The target was dihydropteroate synthase from Anaerovibrio.

Target sequence: MESHIITLSPLSSNDIEKELQSIQASARGIEIMKEKLIFRCFRITDVDTRAANILKQTMLSQGAEAAVSAGTVNLSASHTDVIIGATLHQLRNAVARLKEQPWGLEDIAHQIEKEYL

Starting nanobody, numbered sequentially along the chain: EVQLVESGGGVVQPGGSLRLSCAASGFTFSDDIMYWYRQAAGIERELIAAIVTDGITLYVDSVKGRFTISRDNSENTMYLQMNSLRAEDTGLYYCARFRLEIDPDEDPSKPGISWGQGTLVTVSS

This is the structural model for those sequences.
Amino acid sequence: MESHIITLSPLSSNDIEKELQSIQASARGIEIMKEKLIFRCFRITDVDTRAANILKQTMLSQGAEAAVSAGTVNLSASHTDVIIGATLHQLRNAVARLKEQPWGLEDIAHQIEKEYL
Amino acid sequence: EVQLVESGGGVVQPGGSLRLSCAASGFTFSDDIMYWYRQAAGIERELIAAIVTDGITLYVDSVKGRFTISRDNSENTMYLQMNSLRAEDTGLYYCARFRLEIDPDEDPSKPGISWGQGTLVTVSS
Repeated sequence: MESHIITLSPLSSNDIEKELQSIQASARGIEIMKEKLIFRCFRITDVDTRAANILKQTMLSQGAEAAVSAGTVNLSASHTDVIIGATLHQLRNAVARLKEQPWGLEDIAHQIEKEYL
Repeated sequence: EVQLVESGGGVVQPGGSLRLSCAASGFTFSDDIMYWYRQAAGIERELIAAIVTDGITLYVDSVKGRFTISRDNSENTMYLQMNSLRAEDTGLYYCARFRLEIDPDEDPSKPGISWGQGTLVTVSS
């Protein structure tokens, strides 16, 4: 039985467009795929826990993640830091939804857009 | 087609109670955030309560402790129990649905919110 060797090479998010060109993806394929392959992980400080619950559900709806403090779900704390993990595509969709939301979420959405989009 | 139909509004004295219902159809109730808004004469609609997809209930400070949002997924119905009603609670009460998902071909700037027609609550002595 002959075994096949597969090479796994990590890629930097900064190089995603060039990497897609290197596998000869079409121009349209690159346009569509690049934001789906660039990932960001960041912290948002001092978020109202009501807003954080909506933020978490919004990120989950996009297939992304948001980590919140233990006191967020039961509202035992008034504020939490939030750690977001998402692709740029997921962030763009989440920002569109968060701009319609209360308790400071519109301002958070604009800051995410400014920093990453 | 999304439909939201509110009921249960009426006239009540200060300190009284009312229970509002929102019958929903055309979407999966558990996948979306559901809201109650109200609108007093001459002002913009204001959010008063939300129930998120995992069942957490959220309130503005002016109604916390007096109002309770809930839902029954088997009946596709959301409720607002309003206790200790005050004159400033008078207004038109709207059920709203906020769709979280964005379809692959959908313009993400398209609004996610859908509204009912409202049910009137009058608190008067």

Nothing was measured experimentally; all structures and outcomes described here are computational predictions.

## Variant 1: positions 52 and 58

The binder's CDR2 received V52->Y and L58->Y, and the result was far inferior by the score to the starting design. V52 had rested against target Q57, while L58 had fitted among target R50, I54, L75 and W103. With both tyrosines present, the binder could not be placed reliably. The larger rings may have crowded the interface, although neither edit was tested alone.

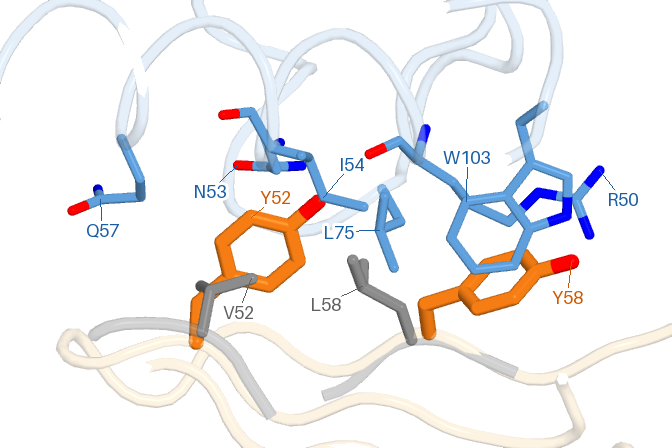
V52->Y and L58->Y laid onto the earlier pose, with old side chains in gray, new ones in orange, and target residues including R50, I54, Q57 and W103 in blue. In every panel, a dashed line is a polar contact in that particular model; a bond that most other predictions lack is treated as absent in the text.

## Variant 2: position 53

T53->S, also in CDR2, left the modelled interaction essentially unchanged. Serine preserved the hydrogen bond to target Q57, suggesting that threonine's extra methyl group contributed little. The edit was not kept.

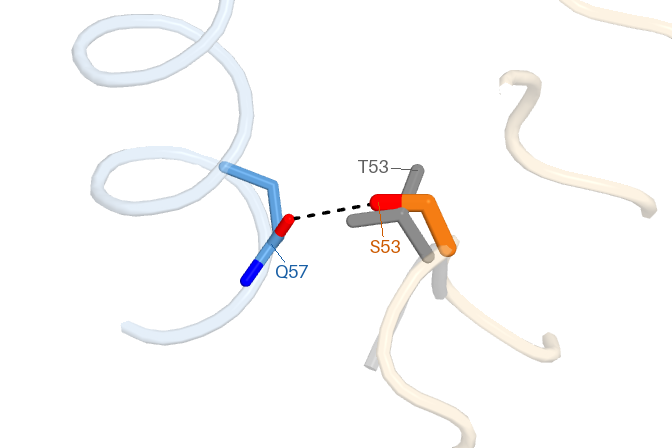
T53->S beside target Q57.

## Variant 3: positions 29, 55 and 99

Combining F29->I in CDR1, G55->D in CDR2 and R99->N in CDR3 made little difference to the score. The first two positions had no consistent target contact before or after. N99 kept the backbone hydrogen bond to target R97 while removing a positive charge from its vicinity.

Elsewhere, binder I113 gained a backbone hydrogen bond to target E100, but binder T53 and D54 lost their bonds to target Q57, and binder F98 lost its packing against E100. Gains and losses may have cancelled. The starting design remained the best design so far.

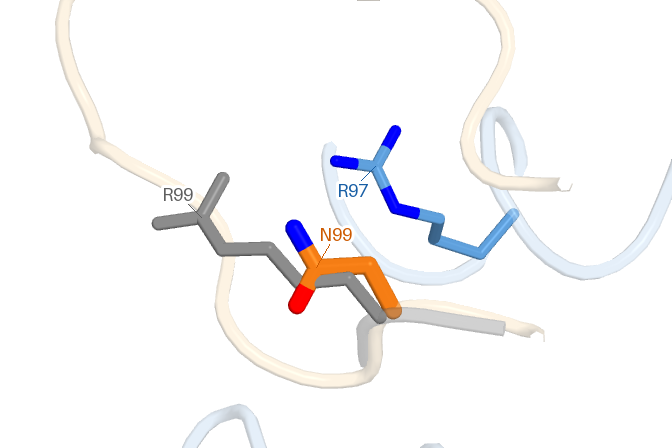
R99->N beside target R97.

## Variant 4: positions 101 and 102

With E101->K and I102->M in CDR3, the modelled interaction got stronger, and both edits were carried forward. K101 retained the backbone hydrogen bond to target R97, and M102 lay against target N93 and R97 as isoleucine had. Binder K110 lost its backbone bond to R97. These contacts did not explain the gain, which could have come from the charge reversal, the more flexible methionine or both.

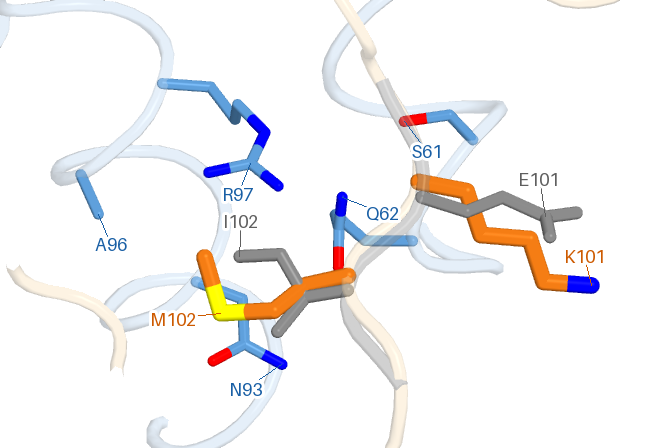
E101->K and I102->M with target S61, Q62, N93, A96 and R97.

## Variant 5: positions 58 and 59

The CDR2 pair L58->Y and Y59->I was far inferior by the score to the best design so far, and was discarded. L58 had nestled among target R50, N53, I54, L75 and W103, and Y59 had made a backbone hydrogen bond to R50. No dependable arrangement of the complex emerged afterwards. Because a backbone bond need not depend on a particular side chain, the bulkier residue at 58 was the likelier cause.

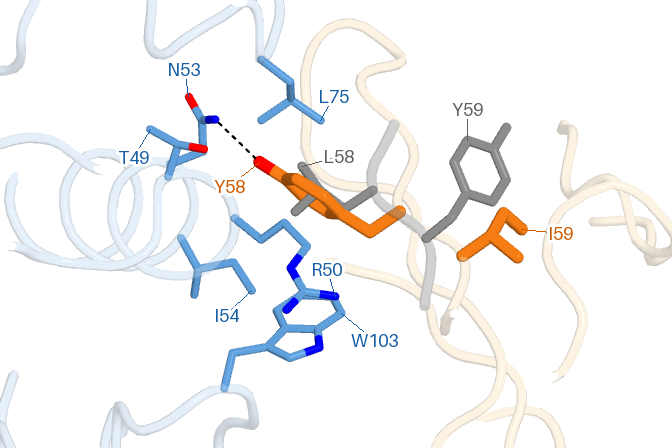
L58->Y and Y59->I near target R50, N53, I54, L75 and W103.

## Variant 6: positions 58 and 108

L58->F in CDR2 and P108->A in CDR3 made the modelled interaction much weaker, and neither was kept. P108 had only grazed target A96, whereas L58 had occupied the patch around target I54, L75 and W103. The binder's placement again became uncertain. Phenylalanine lacks tyrosine's hydroxyl, so the recurring problem appeared to be ring size or shape, though losing the proline could also have loosened CDR3.

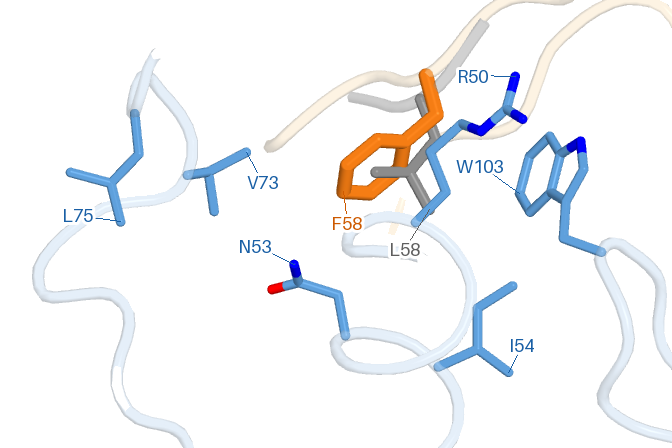
L58->F among target R50, N53, I54, V73, L75 and W103.

## Variant 7: positions 106 and 111

A variant carrying E106->H and P111->N in CDR3 proved inferior by the score and was set aside. E106 had formed a salt bridge with target R97, whereas histidine found no lasting contact. Position 111 exchanged a light touch on target E100 for packing against R97. Binder F98 also lost contact with E100, and binder L100 lost its backbone bond to target Q62. The new packing, even with binder R99 no longer near the like charge of R97, apparently could not offset these losses.

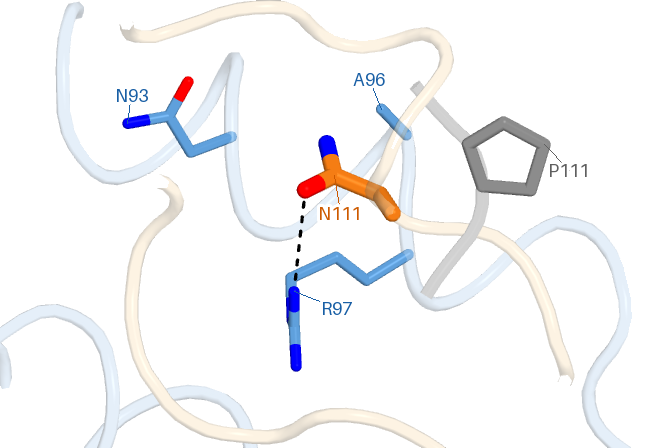
P111->N near target N93, A96 and R97, with the old binder laid onto the new pose.

## Variant 8: positions 111 and 112

The score stayed about level when P111->R and G112->R were introduced into CDR3. R111 only brushed target E100, as proline had. R112 kept the backbone hydrogen bond to E100, added a salt bridge to it and lay against target A96 and R97. However, it also brought positive charge close to R97, and binder R99 lost its backbone bond to that residue. With opposite charges so close together on the target, attraction to one may have been offset by repulsion from the other. The edits were not retained.

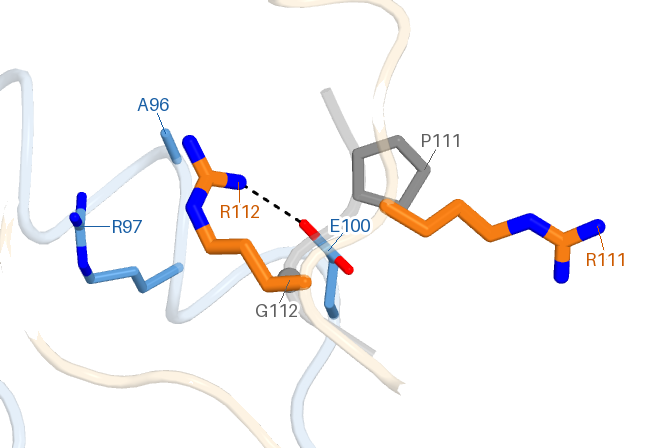
P111->R and G112->R with target A96, R97 and E100.

## Variant 9: positions 35 and 53

Y35->F in CDR1 and T53->I in CDR2 produced no appreciable change in the modelled interaction and were not adopted. Without its hydroxyl, residue 35 lost the hydrogen bond to target Q101 and scarcely reached it. I53 packed against target Q57 and made a backbone hydrogen bond to it. Neither hydroxyl seemed essential, although a gain at one site could have hidden a loss at the other.

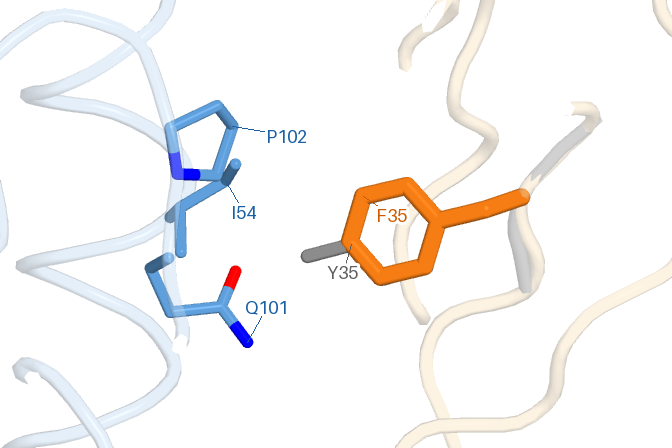
Y35->F with target I54, Q101 and P102.

## Variant 10: positions 50, 59 and 98

Together, A50->D and Y59->P in CDR2 and F98->L in CDR3 were far inferior by the score, and were dropped. A50 had lightly touched target W103, Y59 had made a backbone bond to target R50, and F98 had covered target R97, E100 and Q101. The variant had no reliable binding geometry. Each edit offered a possible reason: aspartate put charge beside a hydrophobic ring, proline constrained the backbone and removed its amide hydrogen, and leucine supplied less packing surface.

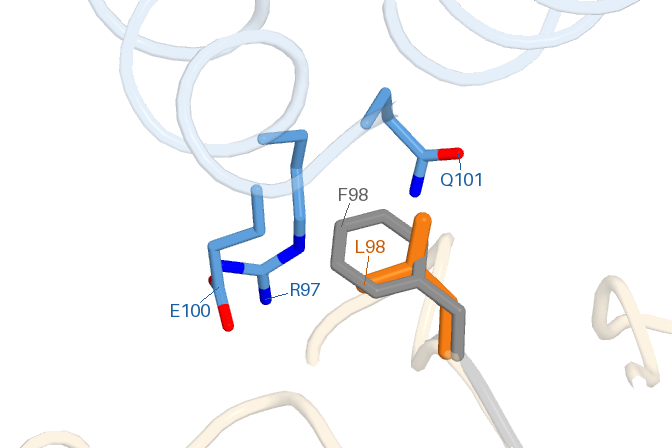
F98->L laid onto the earlier pose, with target R97, E100 and Q101.

## Variant 11: position 98

On its own, the CDR3 edit F98->R weakened the modelled interaction. Arginine formed a salt bridge with target E100 in place of the ring's packing against target R97, E100 and Q101. Binder I33 also lost contact with target I54, and backbone bonds disappeared between binder K101 and target R97 and between binder G112 and target E100. In this setting, one new charge pair seemingly did not repay the wider disruption, and F98 stayed.

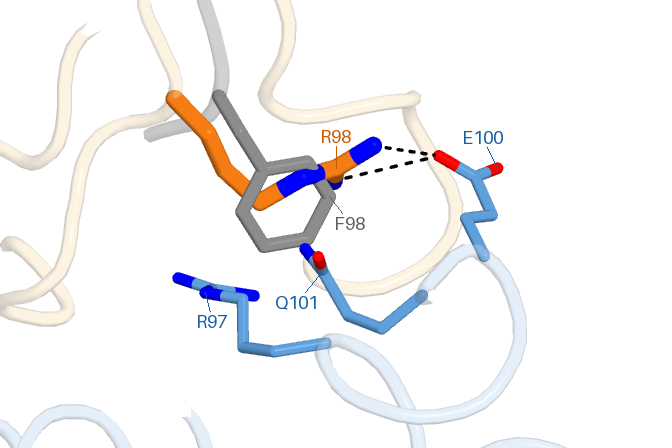
F98->R with target R97, E100 and Q101.

## Variant 12: positions 101 and 112

After K101->T and G112->E in CDR3, the modelled interaction got much weaker. K101 and G112 had made backbone hydrogen bonds to target R97 and E100, respectively, but neither replacement held a stable contact. Binder L100 also lost its packing against target Q57. Glutamate may have been repelled by E100, which would fit the earlier tolerance of arginine at 112, and the branched threonine may have altered the loop's shape. Both edits were discarded.

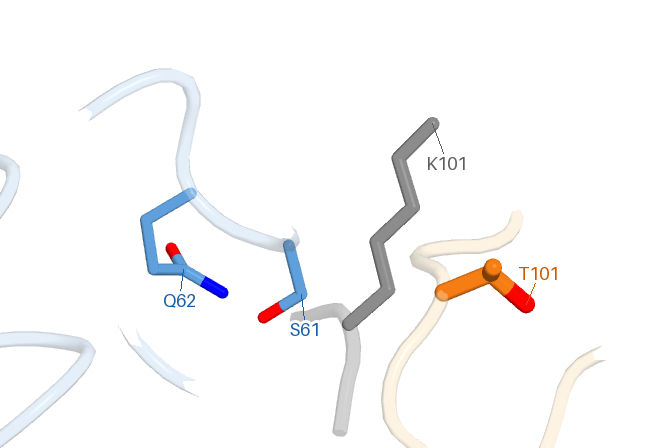
K101->T near target S61 and Q62.

## Variant 13: position 113

The single CDR3 edit I113->R was superior by the score and gave a new best design so far. Isoleucine had made only marginal contact with target E100. Arginine hydrogen-bonded both to the backbone of E100 and to target Q101. Its length and multiple hydrogen-bond donors probably suited this polar spot, where a target helix gives way to a loop.

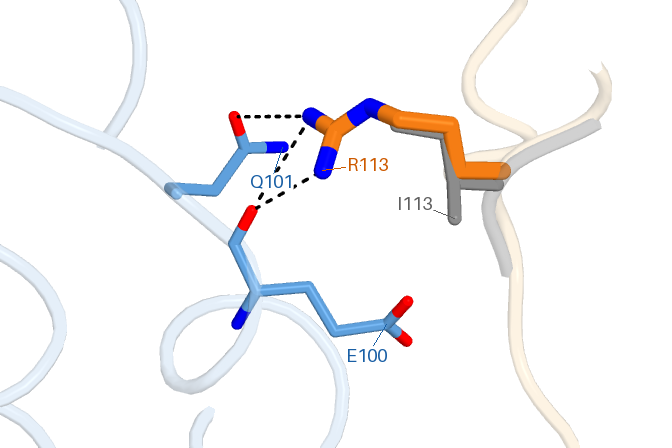
I113->R with target E100 and Q101.

## Variant 14: position 98

F98->Y added a hydroxyl to the CDR3 ring, and the modelled interaction got weaker. Tyrosine preserved the packing against target R97, E100 and Q101 and added a hydrogen bond to the backbone of R97. However, binder G112 lost its backbone bond to E100. Accommodating the hydroxyl may have shifted the loop at a cost greater than the new bond's worth. The edit was not kept.

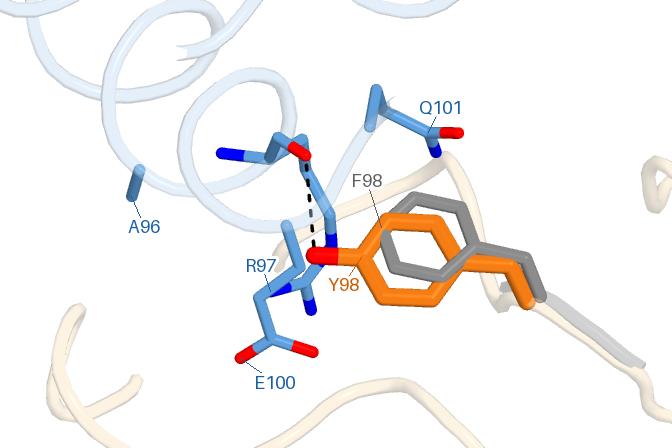
F98->Y with target A96, R97, E100 and Q101.

## Variant 15: positions 29, 33 and 98

F29->I and I33->A in CDR1, joined by F98->R in CDR3, were superior by the score, and all three were carried forward. Residue 29 still had no steady target contact. Residue 33 gave up its packing against target I54 and just reached target Q101, while binder R98 hydrogen-bonded to the backbone of target E100. Binder Y35 gained packing against target I54 and P102, as did binder A50 against target W103. Binder R99 and L100 lost backbone bonds to target R97, and L100 stopped packing against target S61.

F98->R alone had been inferior, so its effect seemed to depend on context, or else the other edits outweighed it. The smaller alanine may have let neighbouring residues settle closer to the target, but it was never tested alone, and binder R113 was now present too.

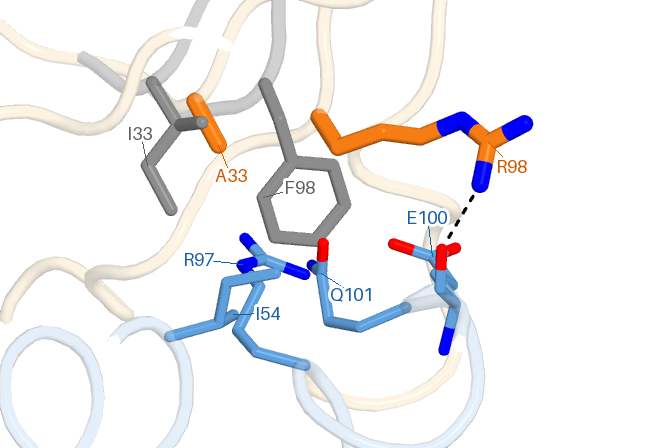
I33->A and F98->R with target I54, R97, E100 and Q101.

## Variant 16: positions 50, 58 and 98

Introducing A50->I and L58->W in CDR2 with R98->Y in CDR3 greatly weakened the modelled interaction, and the edits were dropped. A50 and L58 had both lain against target W103, and R98 had bonded to the backbone of target E100. The new complex could not be modelled with confidence. Enlarging two side chains facing the same tryptophan plausibly overfilled the space, consistent with every earlier variant carrying a ring at 58.

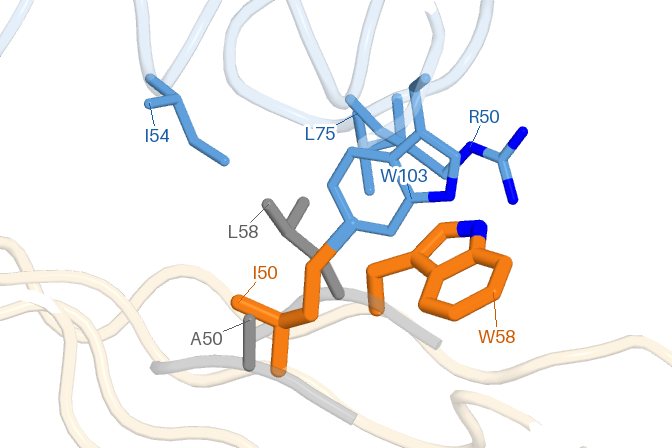
A50->I and L58->W with target R50, I54, L75 and W103.

## Variant 17: positions 35, 58 and 113

Y35->I in CDR1, L58->M in CDR2 and R113->H in CDR3 gave a variant far inferior by the score, which was not kept. Methionine preserved leucine's contacts with target R50, I54, L75 and W103. I35 still touched target P102 but lost the packing against I54 and the hydrogen bond to target Q101. R113 had by now formed a salt bridge with target E100, which the shorter, mostly neutral histidine hardly reached. The contacts thus pointed to positions 35 and 113, without clearing methionine.

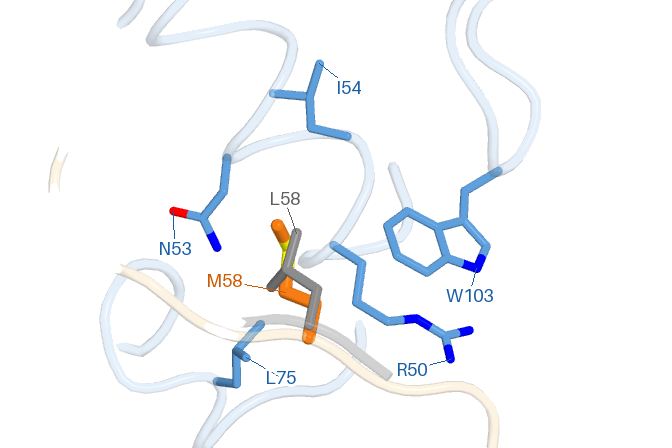
L58->M among target R50, N53, I54, L75 and W103.

## The resulting design

Variant 15 was the best overall, far superior by the score to the start, and its interface was predicted with confidence. It carried F29->I, I33->A, F98->R, E101->K, I102->M and I113->R.

Final sequence: EVQLVESGGGVVQPGGSLRLSCAASGFTISDDAMYWYRQAAGIERELIAAIVTDGITLYVDSVKGRFTISRDNSENTMYLQMNSLRAEDTGLYYCARRRLKMDPDEDPSKPGRSWGQGTLVTVSS

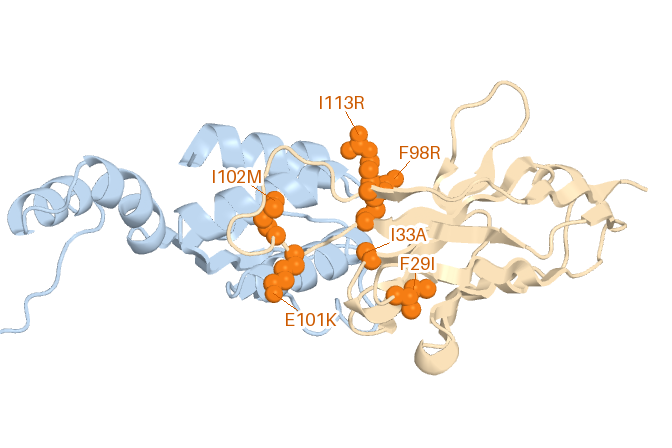
The final complex, with the target in pale blue, the binder in pale orange and side chains that differ from the start as orange spheres.

The predictions favored a close hydrophobic fit around target I54, L75, P102 and W103, supplied by binder L58, a small A50, an aromatic residue at 35 and framework L47. Alongside it, binder residues 52 to 54 held target Q57 through packing and hydrogen bonds, with some latitude at 53.

On the target's polar stretch from R97 to Q101, they favored complementary charges, with binder E106 facing R97 and binder R113 facing E100. I113->R was the only edit shown to help by itself. Binder K101 and M102 helped as a pair, and backbone bonds from binder K101 and G112 appeared to anchor CDR3.

The predictions argued against aromatic rings at binder position 58, an acid at 112 and loss of the acid at 106, although each was tested only alongside other edits. At binder position 98, phenylalanine was preferred to either single replacement, and arginine was favored only in the design that also held I29, A33 and R113. A new polar contact was best avoided when it cost the loop its existing bonds without bringing better packing in return.